# Shaping a minibinder against a DUF6306 domain-containing protein

The surface to be covered is a helical face of a DUF6306 domain-containing protein from Burkholderiales. It mixes positively charged arginines and other polar groups with nonpolar side chains, including tryptophan, valine and methionine.

Target sequence: MSPQEVPAALNELLEAERAGAWVARQSASEAGDAAMKALLQDIQHDEVRWCGMLMRAVSTLGGEPSSAVGDFRRKALAIEDLHERLVFLNKGQAWVVRRLERLIPEVGHAEVRAELEAMLAAHRHNIARAEAL

Starting minibinder, 77 residues: SVRERILAAAILLKEAYIRNGGKLPTFDEAEAFVKKNGNLTEEDVAEVSDFEEIIFEILYYIPAGMPDSAIRRRVLR

Folding the sequences together gives this model.
């Protein structure tokens, strides 16, 4: 992976996390079930945290942090059924996991790599929680 | 202006984040904080069409370590 490809991959993740945070917040506001609402609020909080980390990581590696929001937001919010939307959101989280698994070995910067590993672990945890509902 | 009051409240939120050892508030907590510390009425909030987007972006900017000038540019835009 060329040096320029890592910041682009981080920005792709950043755009996805922005979308996921918005979708999780909107979905939490619609949720009537307390367990589902709490999970969606936790996902929203986590994904905002990872947006901040990814912006910092892109800058640290000499890139320009994207200001865009991933198309996932539009696609997810078009799903009116909340349970179907949660399934779609969870597939989005799985996509992030696969991207992180590919990206992390390519990141030479130790501190950025450690943050991405924390992000990976947090996504795996939230996926397991969503599957247990 | 309403946006200037939002900006002042966002700076206070950043200061609170730093004092609390980097504990990021939830969206609802941040929204309530900004409404309270900006003395925002329902009419004030309705006048800012991108209010929720501003709350999200403040929550991104704070842990990213963005300077106050970047927060200012977003809120006053």
């Amino acid at each position: 992976m060329s040096p320029q490809e890592v910041p682009a991959a981080l920005n792709e993740l950043l755009e996805a996390e922005r979308a996921g945070a918005w979708v999780a917040r909107q979905s939490a506001s619609e949720a009537g079930d307390a367990a589902m609402k709490a999970l969606l609020q936790d996902i929203q909080h986590d994904e905002v945290r990872w947006c901040g980390m990814l912006m910092r990581a892109v800058s640290t590696l000499g890139g320009e942090p994207s200001s865009a929001v991933g198309d996932f937001r539009r696609k997810a919010l078009a799903i009116e059924d909340l349970h179907e939307r949660l399934v779609f959101l969870n597939k989005g989280q799985a996509w992030v996991v696969r991207r992180l698994e590919r990206l992390i070995p390519e990141v030479g910067h130790a501190e950025v790599r450690a943050e991405l590993e924390a992000m990976l672990a947090a996504h795996r945890h939230n996926i397991a929680r969503a599957e247990a509902l | 202006s309403v946006r200037e009051r939002i900006l002042a409240a966002a700076i206070l939120l950043k200061e609170a984040y730093i004092r609390n050892g980097g504990k990021l508030p939830t969206f609802d907590e941040a929204e309530a904080f900004v409404k309270k510390n900006g003395n925002l009425t329902e009419e004030d909030v309705a006048e800012v069409s991108d209010f929720e987007e501003i709350i999200f972006e403040i929550l991104y900017y704070i842990p990213a370590g963005m300077p106050d000038s970047a927060i200012r540019r977003r809120v006053l835009r």

All structures and outcomes here come from computational prediction, and none is measured in a laboratory. Each variant is made from, and compared with, the best design so far, called the incumbent. The starting design has no reliable placement on the target, so its contacts cannot be assigned.

## Variant 1: leucine 24 to phenylalanine, glutamate 52 to glutamine, alanine 64 to glutamate

In the binder, Leu24 lies in a loop, while Glu52 and Ala64 belong to helix 4. Computed binding goes down. The variant enlarges a loop side chain and relocates a negative charge, but it has no dependable pose to explain the loss.

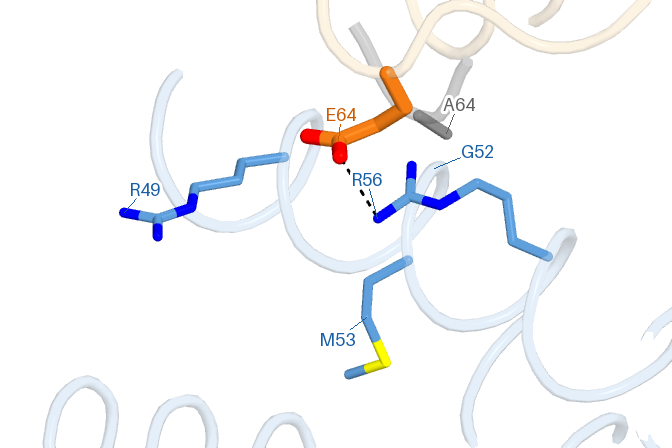
Alanine 64 to glutamate near target Arg49, Gly52, Met53 and Arg56, with the old binder overlaid on the new pose (old side chain gray, new orange, target residues blue). The close-ups each come from a single predicted structure, whose polar contacts are dashed; the discussion ignores those that don't recur across predictions.

## Variant 2: leucine 59 to tryptophan, proline 63 to glutamate

Both changes fall in binder helix 4, adding a bulky ring and an acid. Predicted binding is weaker, and the binder's placement stays uncertain.

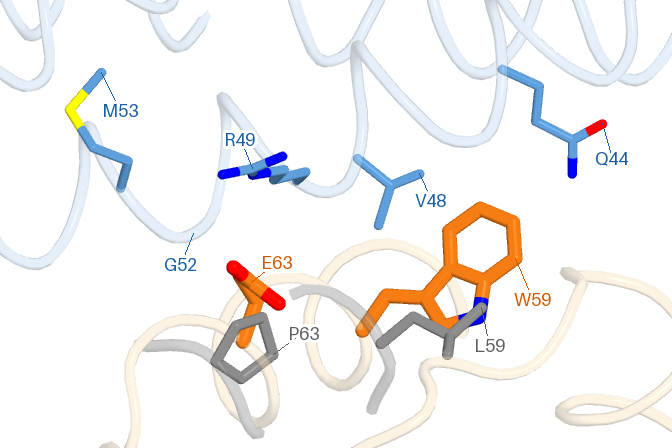
Proline 63 to glutamate and leucine 59 to tryptophan, with target Gln44, Val48, Arg49, Gly52 and Met53.

## Variant 3: leucine 24 to tyrosine, phenylalanine 27 to tyrosine, tyrosine 61 to glutamate

Tyrosines enter the binder's loop and helix 2, while helix 4 trades one for an acid. The combination is predicted to be deleterious. No trustworthy contacts emerge to show why.

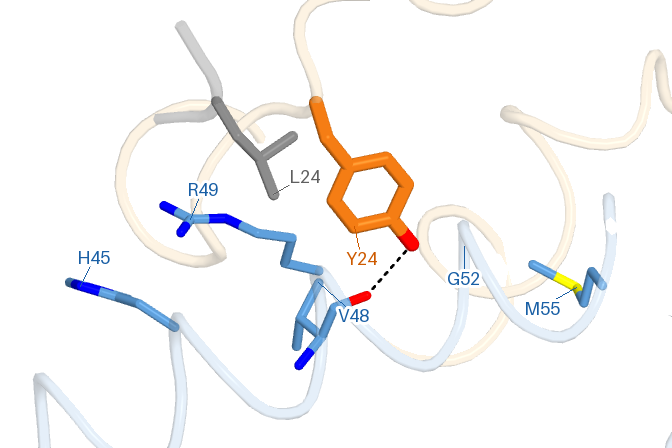
Leucine 24 to tyrosine, with target His45, Val48, Arg49, Gly52 and Met55.

## Variant 4: proline 25 to serine, alanine 64 to threonine

The binder's loop gives up a rigid proline, and helix 4 receives a branched side chain. Predicted affinity decreases. Threonine suits helices less well than alanine, which may contribute, although the pose remains unresolved.

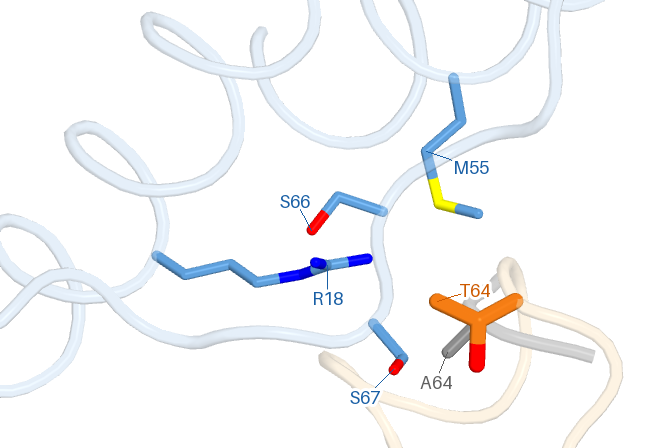
Alanine 64 to threonine near target Arg18, Met55, Ser66 and Ser67, with the old binder overlaid on the new pose.

## Variant 5: alanine 46 to glutamate, tyrosine 61 to arginine

Binder helix 3 takes a negative charge and helix 4 a positive one. This variant is expected to be a weaker binder, again without an interpretable interface.

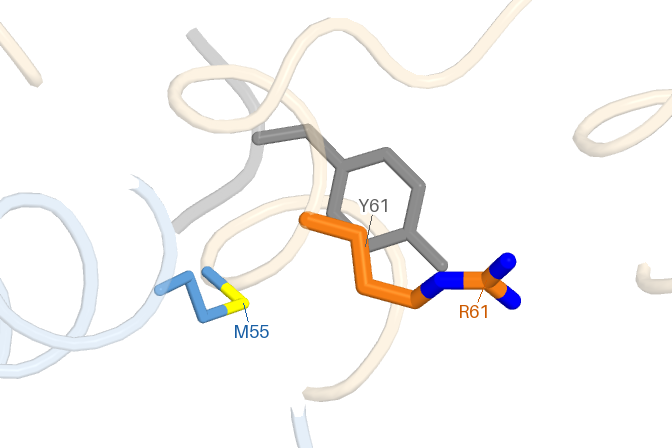
Tyrosine 61 to arginine, with target Met55.

## Variant 6: leucine 24 to threonine, phenylalanine 27 to lysine

Two nonpolar binder residues, in the loop and helix 2, become polar. Computed binding goes down, for reasons the uncertain pose cannot reveal.

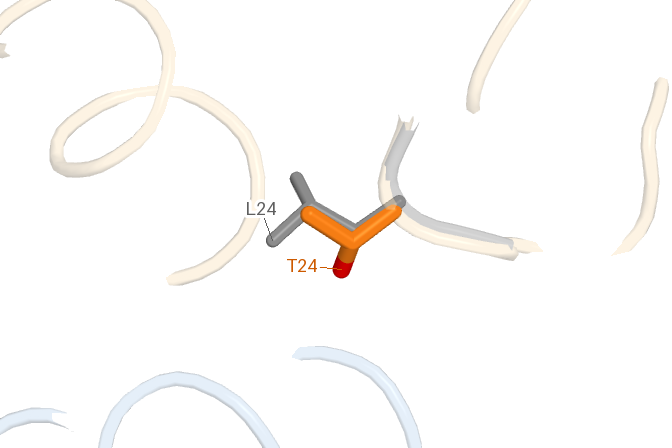
Leucine 24 to threonine, with the old binder overlaid on the new pose and no target residue near enough to draw.

## Variant 7: leucine 24 to asparagine, phenylalanine 27 to tryptophan

The same positions now receive a small amide and a larger ring. Predicted binding is weaker and the placement is still unsettled, leaving the starting design as the incumbent.

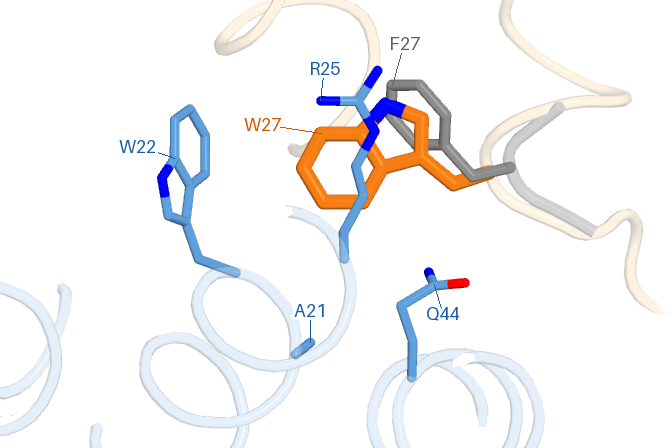
Phenylalanine 27 to tryptophan, with target Ala21, Trp22, Arg25 and Gln44.

## Variant 8: alanine 9 to glycine, proline 63 to alanine

Ala9 sits in binder helix 1 and Pro63 in helix 4, neither with assignable contacts. Predicted affinity increases greatly, and this variant becomes the incumbent.

The binder now adopts a defined pose. Its Ala63 makes a backbone hydrogen bond to target Arg56, while Gly9 has no persistent target contact. Proline lacks the amide hydrogen used in helical hydrogen bonding, so a small, helix-favoring alanine plausibly lets helix 4 settle against the target. Neither change is tested alone, however, and replacing this proline with glutamate was not enough in variant 2.

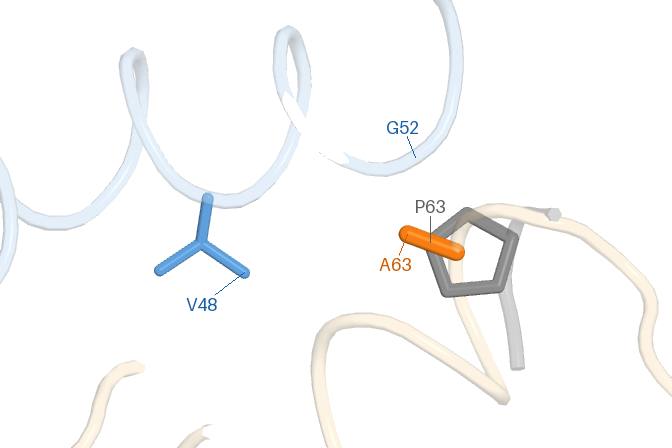
Proline 63 to alanine, with target Val48 and Gly52.

## Variant 9: phenylalanine 56 to lysine, leucine 59 to isoleucine

In binder helix 4, Phe56 rests against target Ala21, Trp22, Arg25 and Val48, while Leu59 grazes Val48. Computed binding goes down sharply, and the defined pose is lost. A likely cause is that lysine removes a broad nonpolar surface and brings positive charge near target Arg25, though isoleucine may also contribute.

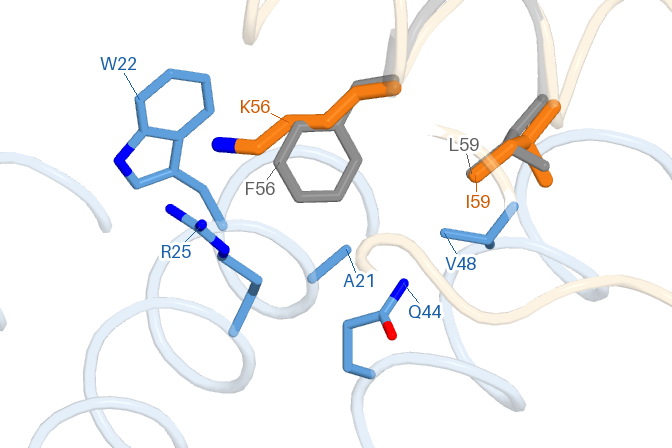
Phenylalanine 56 to lysine and leucine 59 to isoleucine, overlaid on the earlier pose, with target Ala21, Trp22, Arg25, Gln44 and Val48.

## Variant 10: phenylalanine 56 to proline, alanine 64 to threonine

Binder Phe56 covers the patch just described, and Ala64, two turns along, meets target Gly52 and Met55. The pair is predicted to be strongly deleterious, leaving no reliable placement. Proline removes the ring and probably distorts the helix, while threonine may crowd the close approach to Gly52.

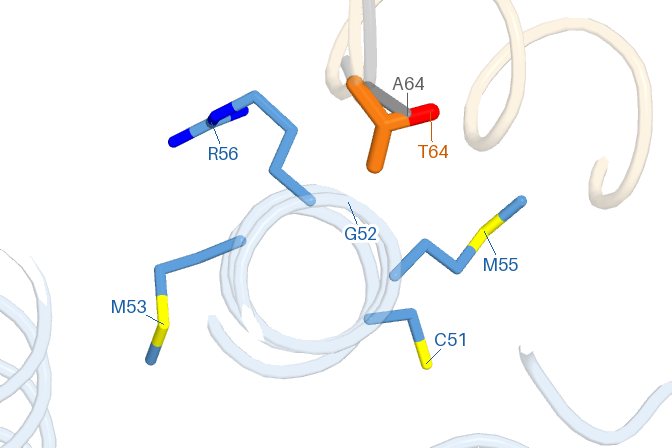
Alanine 64 to threonine, overlaid on the earlier pose, with target Cys51, Gly52, Met53, Met55 and Arg56.

## Variant 11: glutamate 52 to glutamine, aspartate 68 to alanine

Binder Glu52 lies against target Trp22 and forms a salt bridge with Arg25. Asp68, in binder helix 5, has no lasting target contact. Predicted binding is stronger, and both changes are carried forward.

Gln52 keeps the Trp22 contact but loses the salt bridge, so the contacts do not explain the gain. A neutral amide may be cheaper to shield from water beside tryptophan, or alanine may stabilize helix 5.

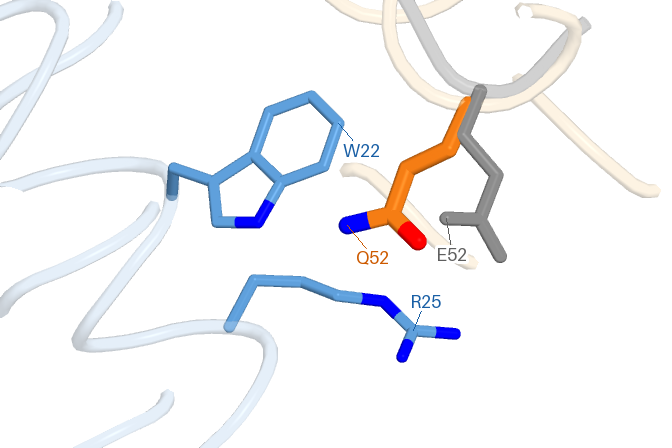
Glutamate 52 to glutamine, with target Trp22 and Arg25.

## Variant 12: glycine 22 to phenylalanine, threonine 26 to serine, alanine 63 to glutamate

In the binder's loop, Gly22 has no regular target partner and Thr26 brushes target His45. Ala63 holds the backbone hydrogen bond to target Arg56. Predicted affinity decreases.

Glu63 retains that bond and adds contacts with target Arg49 and Gly52, while the two loop positions gain none. More contact is therefore no guarantee of improvement. The cost might lie in partly burying an acid or losing a flexible glycine.

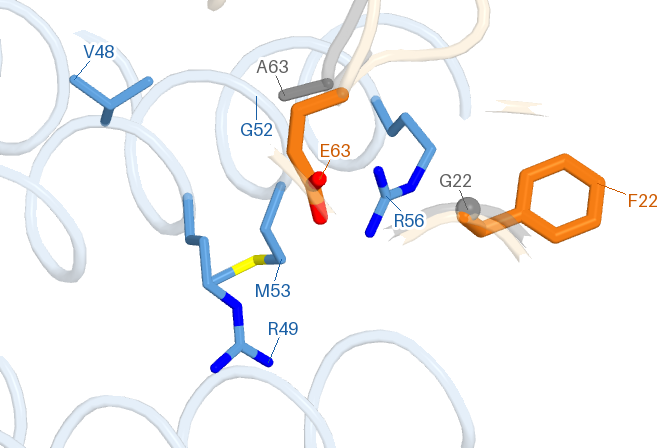
Alanine 63 to glutamate and glycine 22 to phenylalanine, with target Val48, Arg49, Gly52, Met53 and Arg56.

## Variant 13: leucine 24 to phenylalanine, glutamate 31 to arginine, leucine 59 to phenylalanine

Binder Leu24 nestles against target Val48 and Arg49 and makes a backbone hydrogen bond to His45. Binder Leu59 skims Val48, and Glu31 in helix 2 has no consistent target contact. The variant is expected to be a much weaker binder, and its pose becomes uncertain. Two new rings may overcrowd the space around Val48.

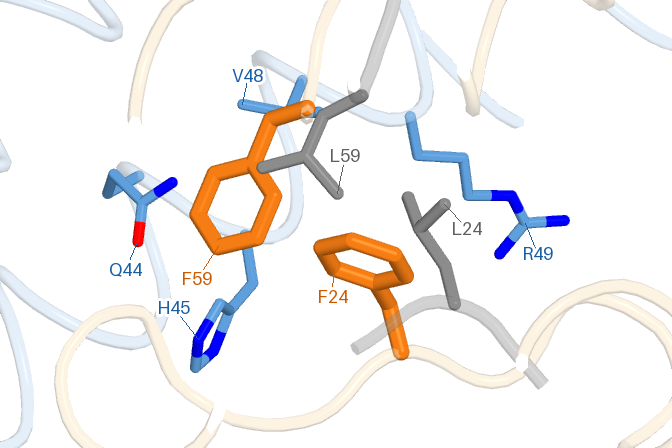
Leucines 24 and 59 to phenylalanine, with target Gln44, His45, Val48 and Arg49.

## Variant 14: proline 25 to valine, phenylalanine 27 to leucine

Binder Pro25 lightly contacts target His45, and Phe27 leans on target Arg25. Computed binding goes down steeply.

Val25 still brushes His45, and Leu27 reaches target Arg25 and Gln44, but binder Gln52 loses contact with target Trp22. This distant loss suggests that a looser loop or a missing ring shifts how the binder sits.

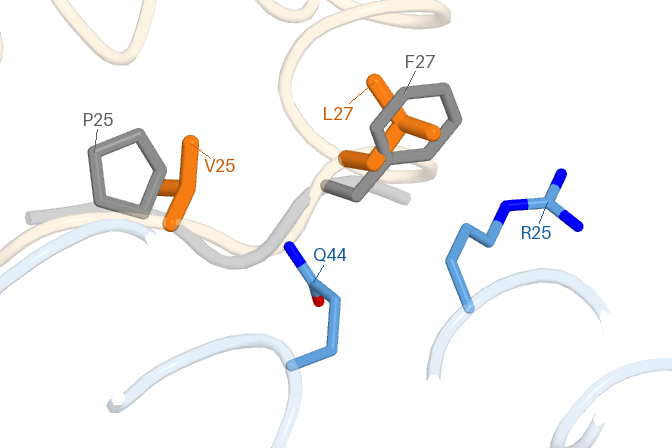
Phenylalanine 27 to leucine and proline 25 to valine, with target Arg25 and Gln44.

## Variant 15: phenylalanine 27 to aspartate, tyrosine 60 to glutamate

Binder Phe27 contacts target Arg25, while Tyr60 in helix 4 spans target Arg18, Val48 and Cys51. Predicted binding is far weaker.

Asp27 forms a salt bridge with Arg25 and a hydrogen bond to target Gln44. Glu60 pairs with Arg18 and touches target Cys51 and Met55, but leaves Val48. Binder Phe56 also exchanges its Arg25 contact for Arg18. Apparently the new salt bridges, which must compete with water, cannot replace the aromatic packing.

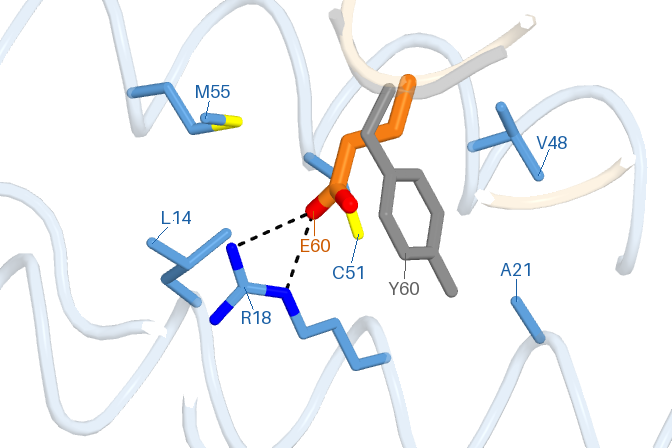
Tyrosine 60 to glutamate, with target Leu14, Arg18, Ala21, Val48, Cys51 and Met55.

## Variant 16: alanine 16 to aspartate, tyrosine 61 to arginine, methionine 66 to lysine

Binder Tyr61 rests on target Met55, whereas Ala16 in helix 1 and Met66 in a loop make no sustained target contact. The set is predicted to be beneficial and is kept.

Arg61 only grazes Met55, Lys66 lightly contacts target Met55 and Ser59, and Asp16 gains no partner. Elsewhere, binder Gln52 now lies against target Arg25, so a small adjustment of the pose may account for the gain. No single change can be credited, and Arg61 also appeared in the unsuccessful variant 5.

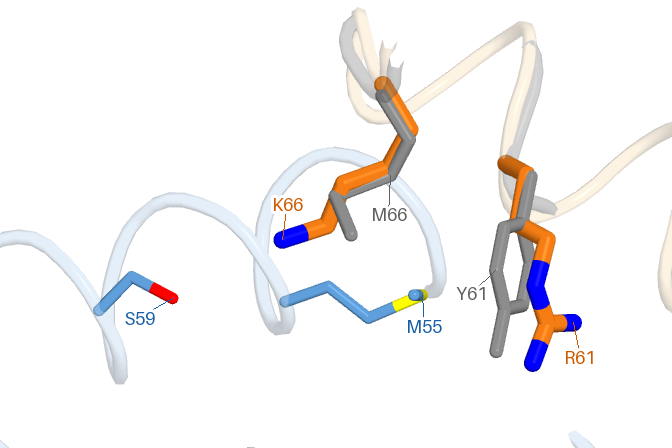
Tyrosine 61 to arginine and methionine 66 to lysine, with target Met55 and Ser59.

## The accumulated changes

Variant 16 is the best design overall, with a confidently modelled interface and much stronger predicted binding than the start. Its changes give it Gly9, Asp16, Gln52, Arg61, Ala63, Lys66 and Ala68.

Final sequence: SVRERILAGAILLKEDYIRNGGKLPTFDEAEAFVKKNGNLTEEDVAEVSDFQEIIFEILYRIAAGKPASAIRRRVLR

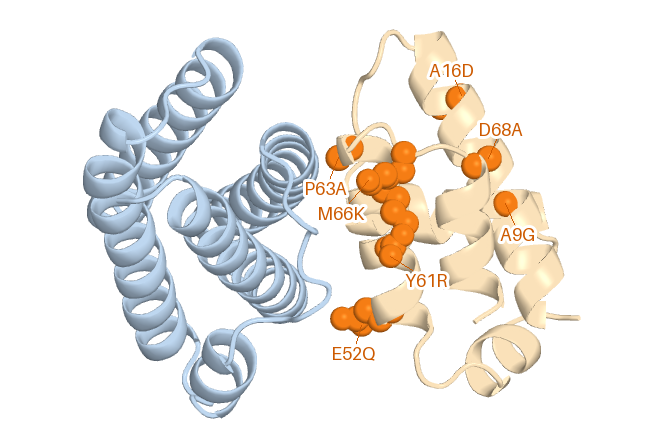
The final complex, with the target pale blue, the binder pale orange and side chains that differ from the start as orange spheres.

## What this target wants from a binder

The predictions favor an aromatic center on binder helix 4, with Phe56 against target Ala21, Trp22, Arg25 and Val48, and Tyr60 against target Arg18, Val48 and Cys51. On one side, binder Gln52 and Glu53 flank Trp22, and the neutral Gln52 hydrogen bonds to Arg25. On the other, small helix-forming residues are favored, with Ala63 making a backbone hydrogen bond to target Arg56 and Ala64 fitting against target Gly52 and Met55.

A second binder segment supplies the medium-sized, nonpolar Leu24 beside target Val48 and Arg49, and the aromatic Phe27 beside Arg25. They also make backbone hydrogen bonds to target His45 and Gln44, respectively.

Because every variant combines changes, rules for single positions remain inferences. With that limit, the predictions argue against proline in helix 4, larger residues at 63 and 64, added bulk around target Val48, and trading the rings at 27, 56 and 60 for charges, even where a target arginine offers a salt bridge.